Scientist: The target is a KTSC domain-containing protein from Gracilibacillus: MMKTTTFNRQLWELNSFDSISYDKEKKLLCIYFFNGITLEFHSISEEIIFQFILETNKEGFIEERLKTTFPFHEVTCPSSVHLNM

The starting antibody Fv, numbered sequentially along each chain, is: VH: DVQLQESGPSLVKPSQTLSLTCSVTGDSVTKGVWSWIRKFPGNRLEYMGFVGYRGRTHYNPSLKSRISITRDTSKNQYYLDLNSVTTEDTATYYCANDTTGYWGQGTLVTVSA VL: DIVLTQSPATLSVTPGNSVSLSCRASQSAEEFVHWYQQKSHESPRLLIKYADTLESGIPSRFSGSGSGTDFTLSINSVETEDFGMYFCQQLFDPHHTFGGGTKLEIK

Here is the predicted structure of the unmutated complex.
């Protein structure tokens, strides 16, 4: 039920991410940053997703609206399990 | 209760600039996505563009050379300027909020000599 | 641009019967399609948002479904006040294109 959306970076003028995943039943939003960090936001309604889709400053929306209003966790990539694979 | 109201001339001569105002009450033009849409004879809707957060705009590519959408936050208004009009620009013009789905009443603009 | 194609162009129906209106997108609009009704000499009225969510104040005989490229507006037991134009709009890309409309008229 997790659905991934990738935005056109140039069209949306994005510098730090271009893809998200959303599960409407779990109300879980994941944002995949280029630096390898993933933010997992909880309690995200479809209305909030729609506001995010329309938002012209998506990076500002993340910082000013999502991080300030909804619970979230930071996830980092684990170290490589096997070298030369 | 949010209301949008278009105002401006109903008749414009070819080659002139069509200028319309959308007056907004009950909501702030500083928030959300505020658009202009027109309806041609024959019931075809054309999205013209919007002004959004911090005054950022996006325009219909077919109109990009002729269109400007601006706002005045102190008056809670936003505007359409369409340059170099022809009779093919004759339409009913609407302002709308794309976030809420609320539209103004529309204003018919006729372009003729 | 995401092009929306609505079909049929005209739909004739006897009141009390049910209808479905189609909107096809040239590329995925995900769930970000709205449905509007526009009666003669009126402004469009939002019926359905995000493909399937009924707008507050809209009768429950209206419903929406679909995602991606195929979207449907359904009207169960059409009433005389339902005749008019119906438009879909995609709001996934910033150029929020409309479909060509379906005219719902009395048979």
């Amino acid at each position: 039920m997790m659905k991934t959306t990738t935005f056109n970076r140039q069209l949306w003028e994005l510098n730090s991410f271009d893809s998200i995943s959303y599960d409407k039943e779990k109300k879980l939003l994941c944002i995949y940053f280029f630096n390898g960090i993933t933010l997992e936001f909880h309690s995200i309604s479809e209305e909030i997703i729609f506001q995010f889709i329309l938002e012209t400053n998506k990076e500002g929306f993340i910082e000013e609206r999502l991080k300030t209003t909804f619970p979230f966790h930071e996830v980092t990539c684990p170290s490589s399990v096997h070298l030369n694979m | 209760d949010v209301q949008l109201q278009e105002s401006g001339p109903s008749l414009v001569k070819p080659s002139q600039t069509l200028s319309l105002t959308c007056s907004v009450t009950g909501d702030s033009v500083t928030k959300g996505v505020w658009s202009w849409i027109r309806k041609f004879p024959g019931n075809r809707l054309e999205y013209m563009g919007f002004v959004g957060y911090r005054g950022r705009t996006h325009y219909n590519p077919s109109l990009k050379s002729r269109i400007s959408i601006t706002r005045d936050t102190s008056k809670n208004q936003y505007y359409l300027d369409l340059n170099s009009v022809t009779t093919e620009d004759t339409a009913t013009y609407y302002c709308a909020n794309d976030t809420t789905g609320y539209w103004g009443q529309g204003t018919l603009v006729t372009v003729s000599a | 641009d995401i092009v929306l194609t609505q079909s049929p162009a005209t739909l004739s129906v006897t009141p009390g019967n049910s209808v479905s209106l189609s909107c096809r997108a040239s590329q995925s609009a995900e769930e970000f399609v709205h449905w509007y009704q526009q009666k003669s000499h009126e402004s469009p009225r939002l019926l359905i948002k995000y493909a399937d969510t009924l707008e507050s104040g809209i009768p429950s005989r209206f419903s929406g479904s679909g995602s991606g490229t195929d979207f449907t507006l359904s009207i169960n037991s059409v009433e005389t006040e339902d005749f008019g134009m119906y438009f879909c709009q995609q709001l996934f890309d910033p150029h929020h294109t409309f479909g060509g409309g379906t005219k719902l008229e009395i048979k």

Colleague: All structures and outcomes here are computed, with no affinity measured.

Scientist: The first candidate is heavy-chain F50R + light-chain P94T. The phenylalanine rests against target T56, and the proline against target L11 and W12. What happens?

Colleague: A large predicted loss, with no reliable binding pose. Both changes make nonpolar contact residues more polar, so either could be responsible.

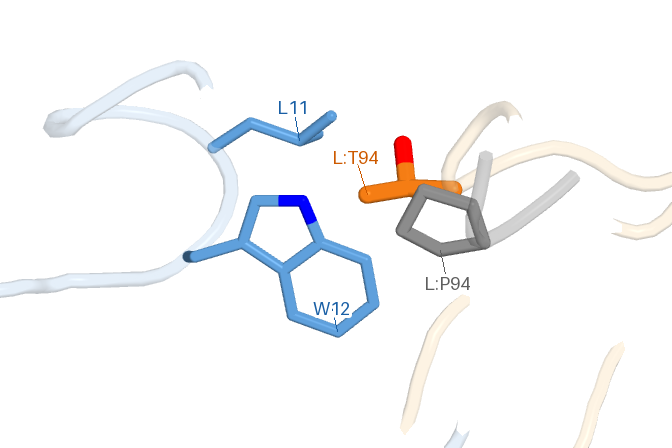
Light-chain P94T overlaid on the template's pose near target L11 and W12, with the old side chain gray, the new orange and the target blue. The close-ups each come from a single predicted structure, whose polar contacts are dashed; the text follows the consensus of the predictions, so the two can differ.

Scientist: What about heavy-chain R54G + light-chain P94I? That arginine forms a salt bridge with target E64, and the proline meets target L11 and W12.

Colleague: The pair brings a predicted gain and becomes the template. Glycine has no lasting contact, so the bridge seems dispensable. Isoleucine keeps both hydrophobic partners, and light-chain Y50 picks up target E46. This candidate alone cannot divide the credit.

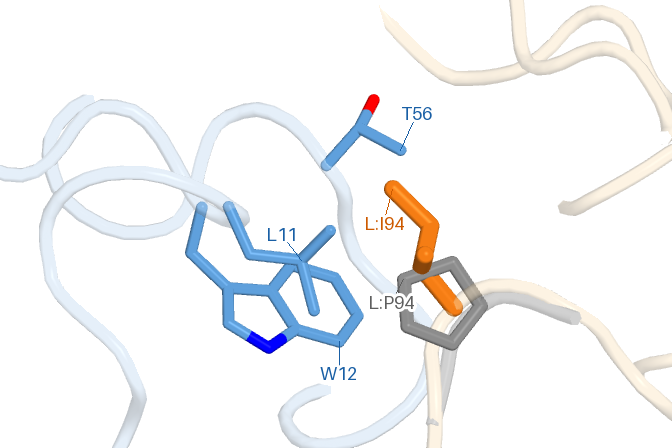
Light-chain P94I beside target L11, W12 and T56.

Scientist: Light-chain T53 only grazes target E46. How does T53K fare?

Colleague: It gives a large predicted loss. Lysine forms a salt bridge with target E46, but light-chain Y50 loses that residue and light-chain F32 loses target I49. The new pairing may come at the expense of neighboring packing.

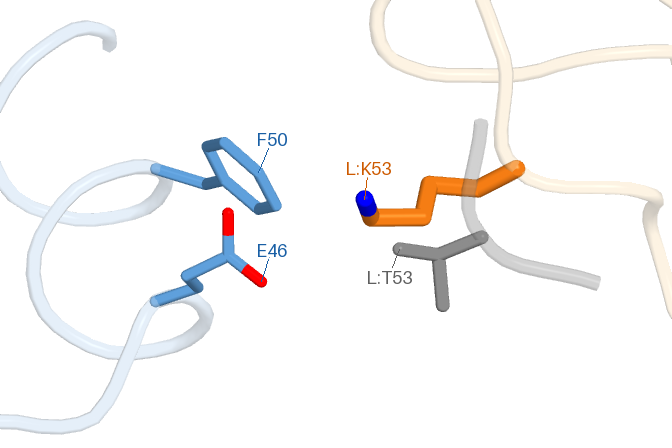
Light-chain T53K with target E46 and F50.

Scientist: Take heavy-chain R56Y + light-chain Y50F. The arginine touches target E13 and T56, hydrogen-bonding to the latter's backbone. The tyrosine lies against target E46, E47 and F50.

Colleague: The predicted loss is large, and no dependable pose emerges. Both changes alter hydrogen-bonding groups beside acidic target residues, but their effects cannot be separated.

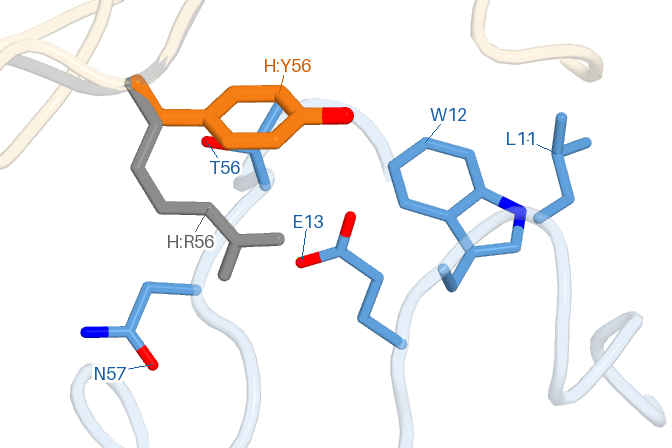
Heavy-chain R56Y overlaid on the template's pose near target L11, W12, E13, T56 and N57.

Scientist: And light-chain I94P, restoring proline where isoleucine contacts target L11 and W12?

Colleague: That is a predicted loss. Proline reaches the same pair, while light-chain F92 trades target I53 for F7 and light-chain K49 gains a salt bridge to target E47. Isoleucine is thus favored in its own right, perhaps because proline's rigid backbone repositions the loop.

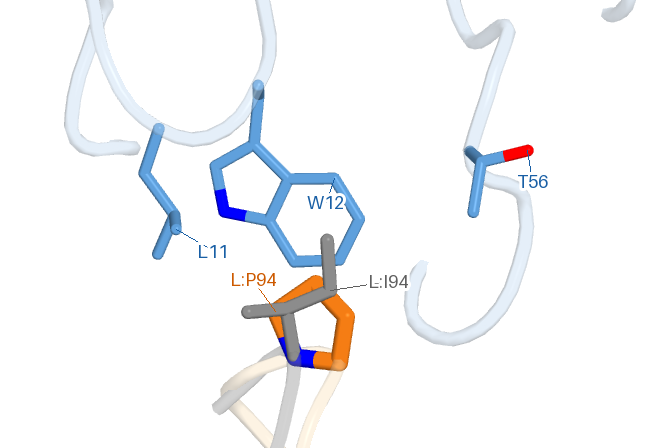
Light-chain I94P beside target L11, W12 and T56.

Scientist: Next is heavy-chain Y53H + R56N. The tyrosine contacts target E55 and N57 and hydrogen-bonds to E64, while the arginine spans target E13 and T56.

Colleague: Together they produce a large predicted loss. Histidine only brushes target E55 and E64. Asparagine hydrogen-bonds to target T56 but misses E13. Losing arginine's reach and charge may matter, though histidine could contribute too.

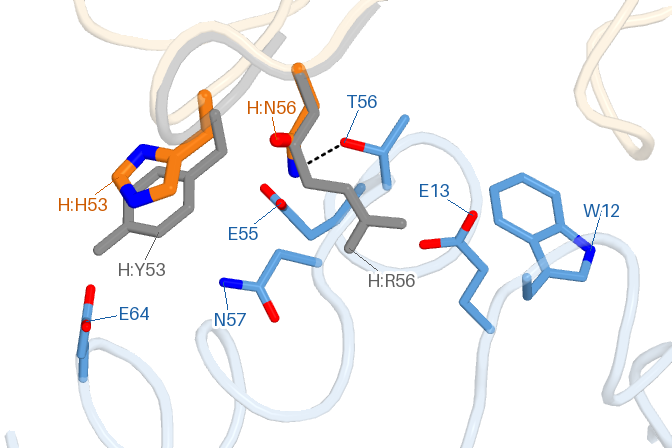
Heavy-chain Y53H + R56N among target W12, E13, E55, T56, N57 and E64.

Scientist: Light-chain H34 sits against target F50. What does H34W do?

Colleague: Again the predicted loss is large. Tryptophan keeps that partner, but contacts shift elsewhere: light-chain F32 loses target I49, and heavy-chain Y53 loses its hydrogen bond to target E64. The bigger ring probably nudges the whole interface.

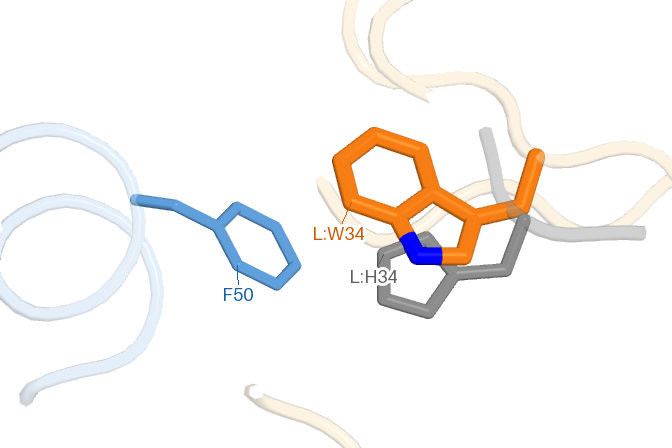
Light-chain H34W against target F50.

Scientist: How about heavy-chain Y53N alone, replacing the tyrosine that meets target E55, N57 and E64?

Colleague: It earns a predicted gain and becomes the template. Asparagine gives up target N57 and E64 but lies against E55 and hydrogen-bonds to it. A compact, neutral donor seems well matched to that glutamate.

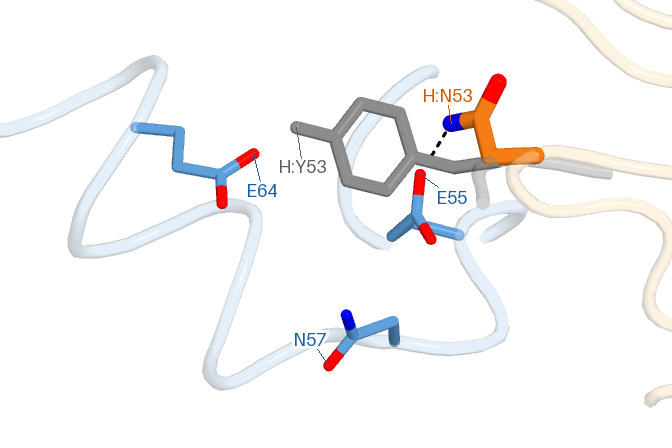
Heavy-chain Y53N with target E55, N57 and E64.

Scientist: Consider heavy-chain R56Y + light-chain D52E. The arginine now has a salt bridge to target E13, alongside its T56 contacts. The aspartate pairs with target K24 but sits near the like charge of E46.

Colleague: A large predicted loss follows, without a trustworthy pose. Every candidate replacing heavy-chain R56 has fared badly, which suggests that it matters, although each carries a second change.

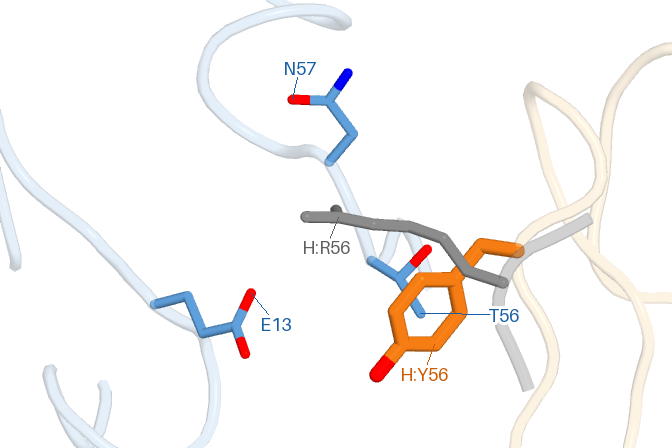
Heavy-chain R56Y near target E13, T56 and N57.

Scientist: What of light-chain I94Y, at the isoleucine touching target L11 and W12?

Colleague: The result is a predicted loss. Tyrosine keeps both contacts, but heavy-chain R56 loses its salt bridge to target E13. The bulkier ring may disturb that nearby pairing.

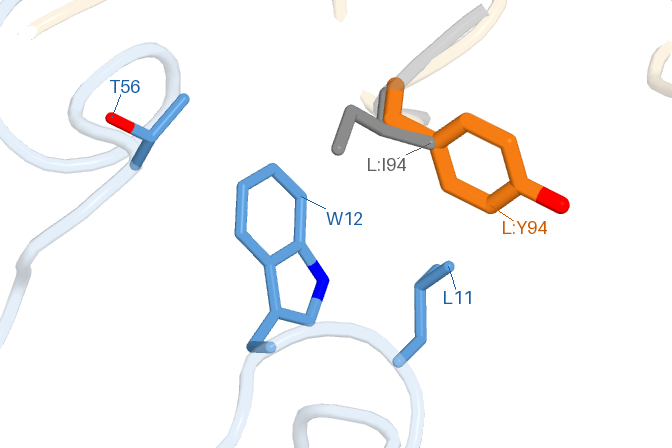
Light-chain I94Y beside target L11, W12 and T56.

Scientist: Then light-chain H34Y + T53S? The histidine contacts target F50, and the threonine skims target E46.

Colleague: They show a predicted loss. The new residues keep the same partners, so the contacts offer no explanation. Crowding by a larger ring would echo H34W, but the serine may share the blame.

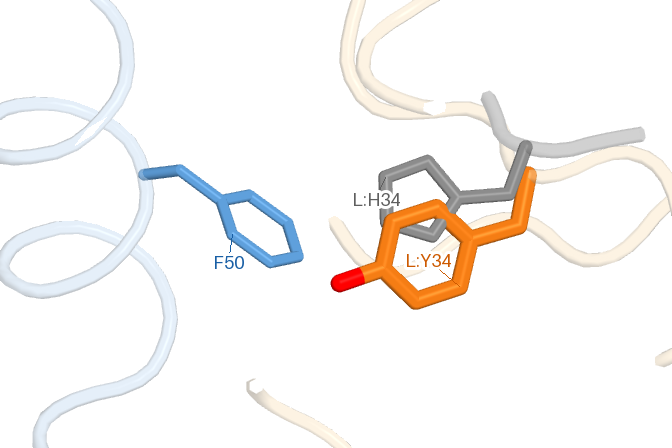
Light-chain H34Y against target F50.

Scientist: Now light-chain Y50L + H96Y. The tyrosine rests on target E46 and F50, while the histidine hardly reaches target L54.

Colleague: This is a large predicted loss, and the pose is uncertain. Leucine offers nothing polar to the glutamate, and the new tyrosine could crowd the interface. Neither effect is isolated.

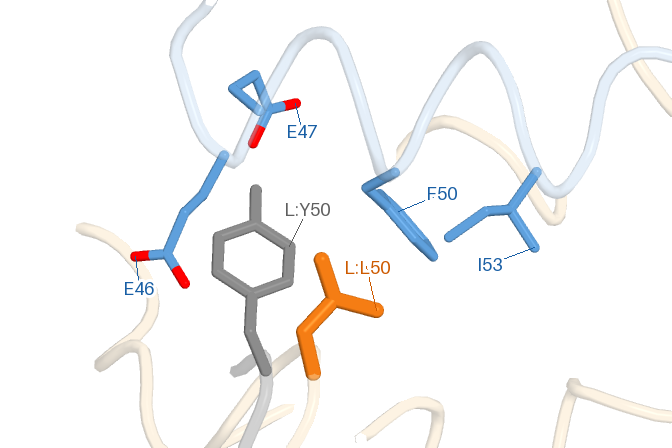
Light-chain Y50L near target E46, E47, F50 and I53.

Scientist: What comes of heavy-chain D98M + light-chain Y50R? The aspartate lightly touches target F50 and L54, and the tyrosine meets target E46 and F50.

Colleague: A predicted gain, so both enter the template. Each new residue keeps the old partners, while light-chain D52 loses both its bridge to target K24 and its unfavorable approach to E46. Methionine removes a charge beside hydrophobic residues, and arginine brings positive charge toward a glutamate. Either could help.

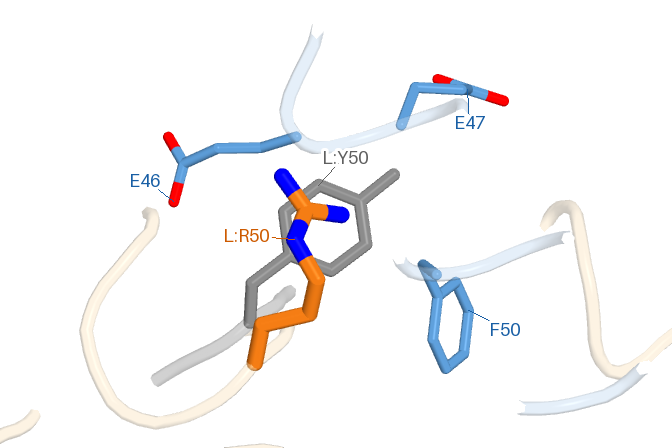
Light-chain Y50R with target E46, E47 and F50.

Scientist: And heavy-chain N53D + light-chain F92P? The asparagine hydrogen-bonds to target E55, and the phenylalanine covers target T5 and I53.

Colleague: Here there is a large predicted loss. Aspartate puts negative charge beside target E55, proline makes only glancing contact with target W12 and I53, and light-chain E30 stops packing against target T5. Repulsion and lost packing are both plausible causes.

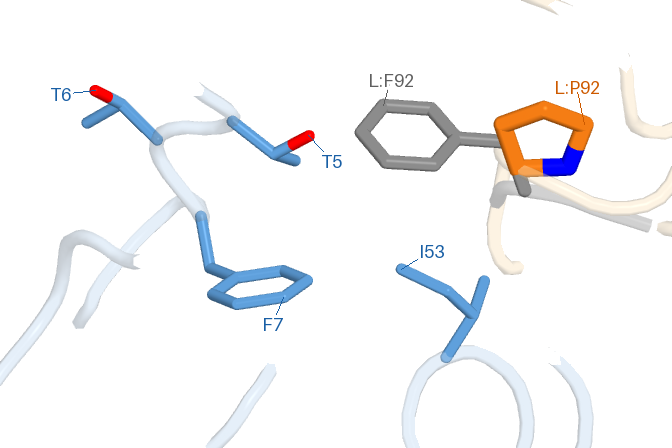
Light-chain F92P near target T5, T6, F7 and I53.

Scientist: Light-chain R50 lies against target E46 and F50. What does R50M give?

Colleague: A predicted loss. Methionine keeps both partners, but light-chain F32 loses target F50. Since methionine is also long and flexible, arginine's charged tip probably contributes, even without a modelled salt bridge.

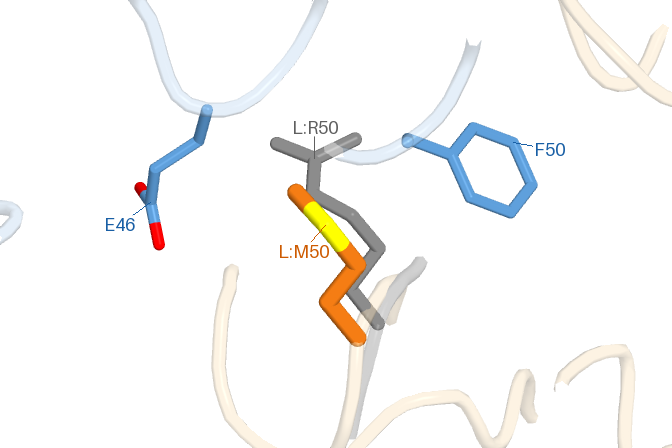
Light-chain R50M with target E46 and F50.

Scientist: How does light-chain D93E do, where aspartate just brushes target L11 and W12?

Colleague: The prediction is essentially unchanged, and the template keeps aspartate. Glutamate reaches far enough to rest on target L11, apparently with little benefit.

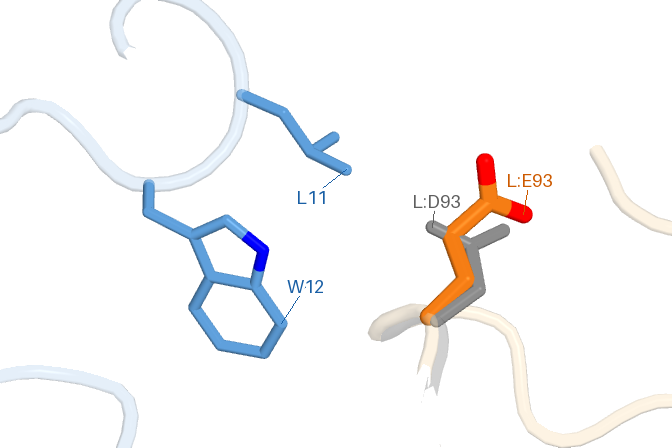
Light-chain D93E beside target L11 and W12.

Scientist: Which design is best overall?

Colleague: The one carrying heavy-chain Y53N + R54G + D98M and light-chain Y50R + P94I. It shows a large predicted gain over the start, with a confidently modelled interface: VH: DVQLQESGPSLVKPSQTLSLTCSVTGDSVTKGVWSWIRKFPGNRLEYMGFVGNGGRTHYNPSLKSRISITRDTSKNQYYLDLNSVTTEDTATYYCANMTTGYWGQGTLVTVSA VL: DIVLTQSPATLSVTPGNSVSLSCRASQSAEEFVHWYQQKSHESPRLLIKRADTLESGIPSRFSGSGSGTDFTLSINSVETEDFGMYFCQQLFDIHHTFGGGTKLEIK

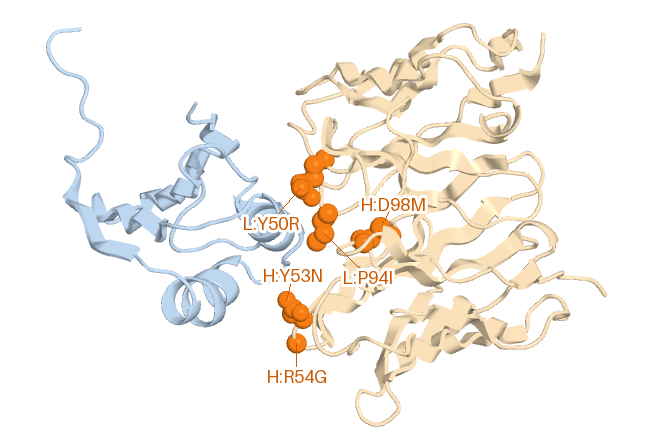
The final complex, with the target pale blue, the binder pale orange and the changed side chains as orange spheres.

Scientist: So what does this target want from a binder?

Colleague: The predictions favor close packing on the target's helical I49, F50, I53 and L54, supplied by light-chain F32, H34, L91 and F92 and heavy-chain V33. For target L11 and W12, they prefer isoleucine at light-chain 94 to proline or tyrosine.

Around that core, they favor a small neutral donor at heavy-chain 53 for target E55, and arginine over methionine at light-chain 50 beside target E46. Light-chain E30 hydrogen-bonds to target T5, and heavy-chain F50 contacts target T56. Heavy-chain R56 seems worth keeping, though it finally rests on target N57.

They argue against larger rings at light-chain 34 and lysine at light-chain 53, and less certainly against an acid at heavy-chain 53 or proline at light-chain 92. An added salt bridge appears to be a poor trade when nearby packing suffers.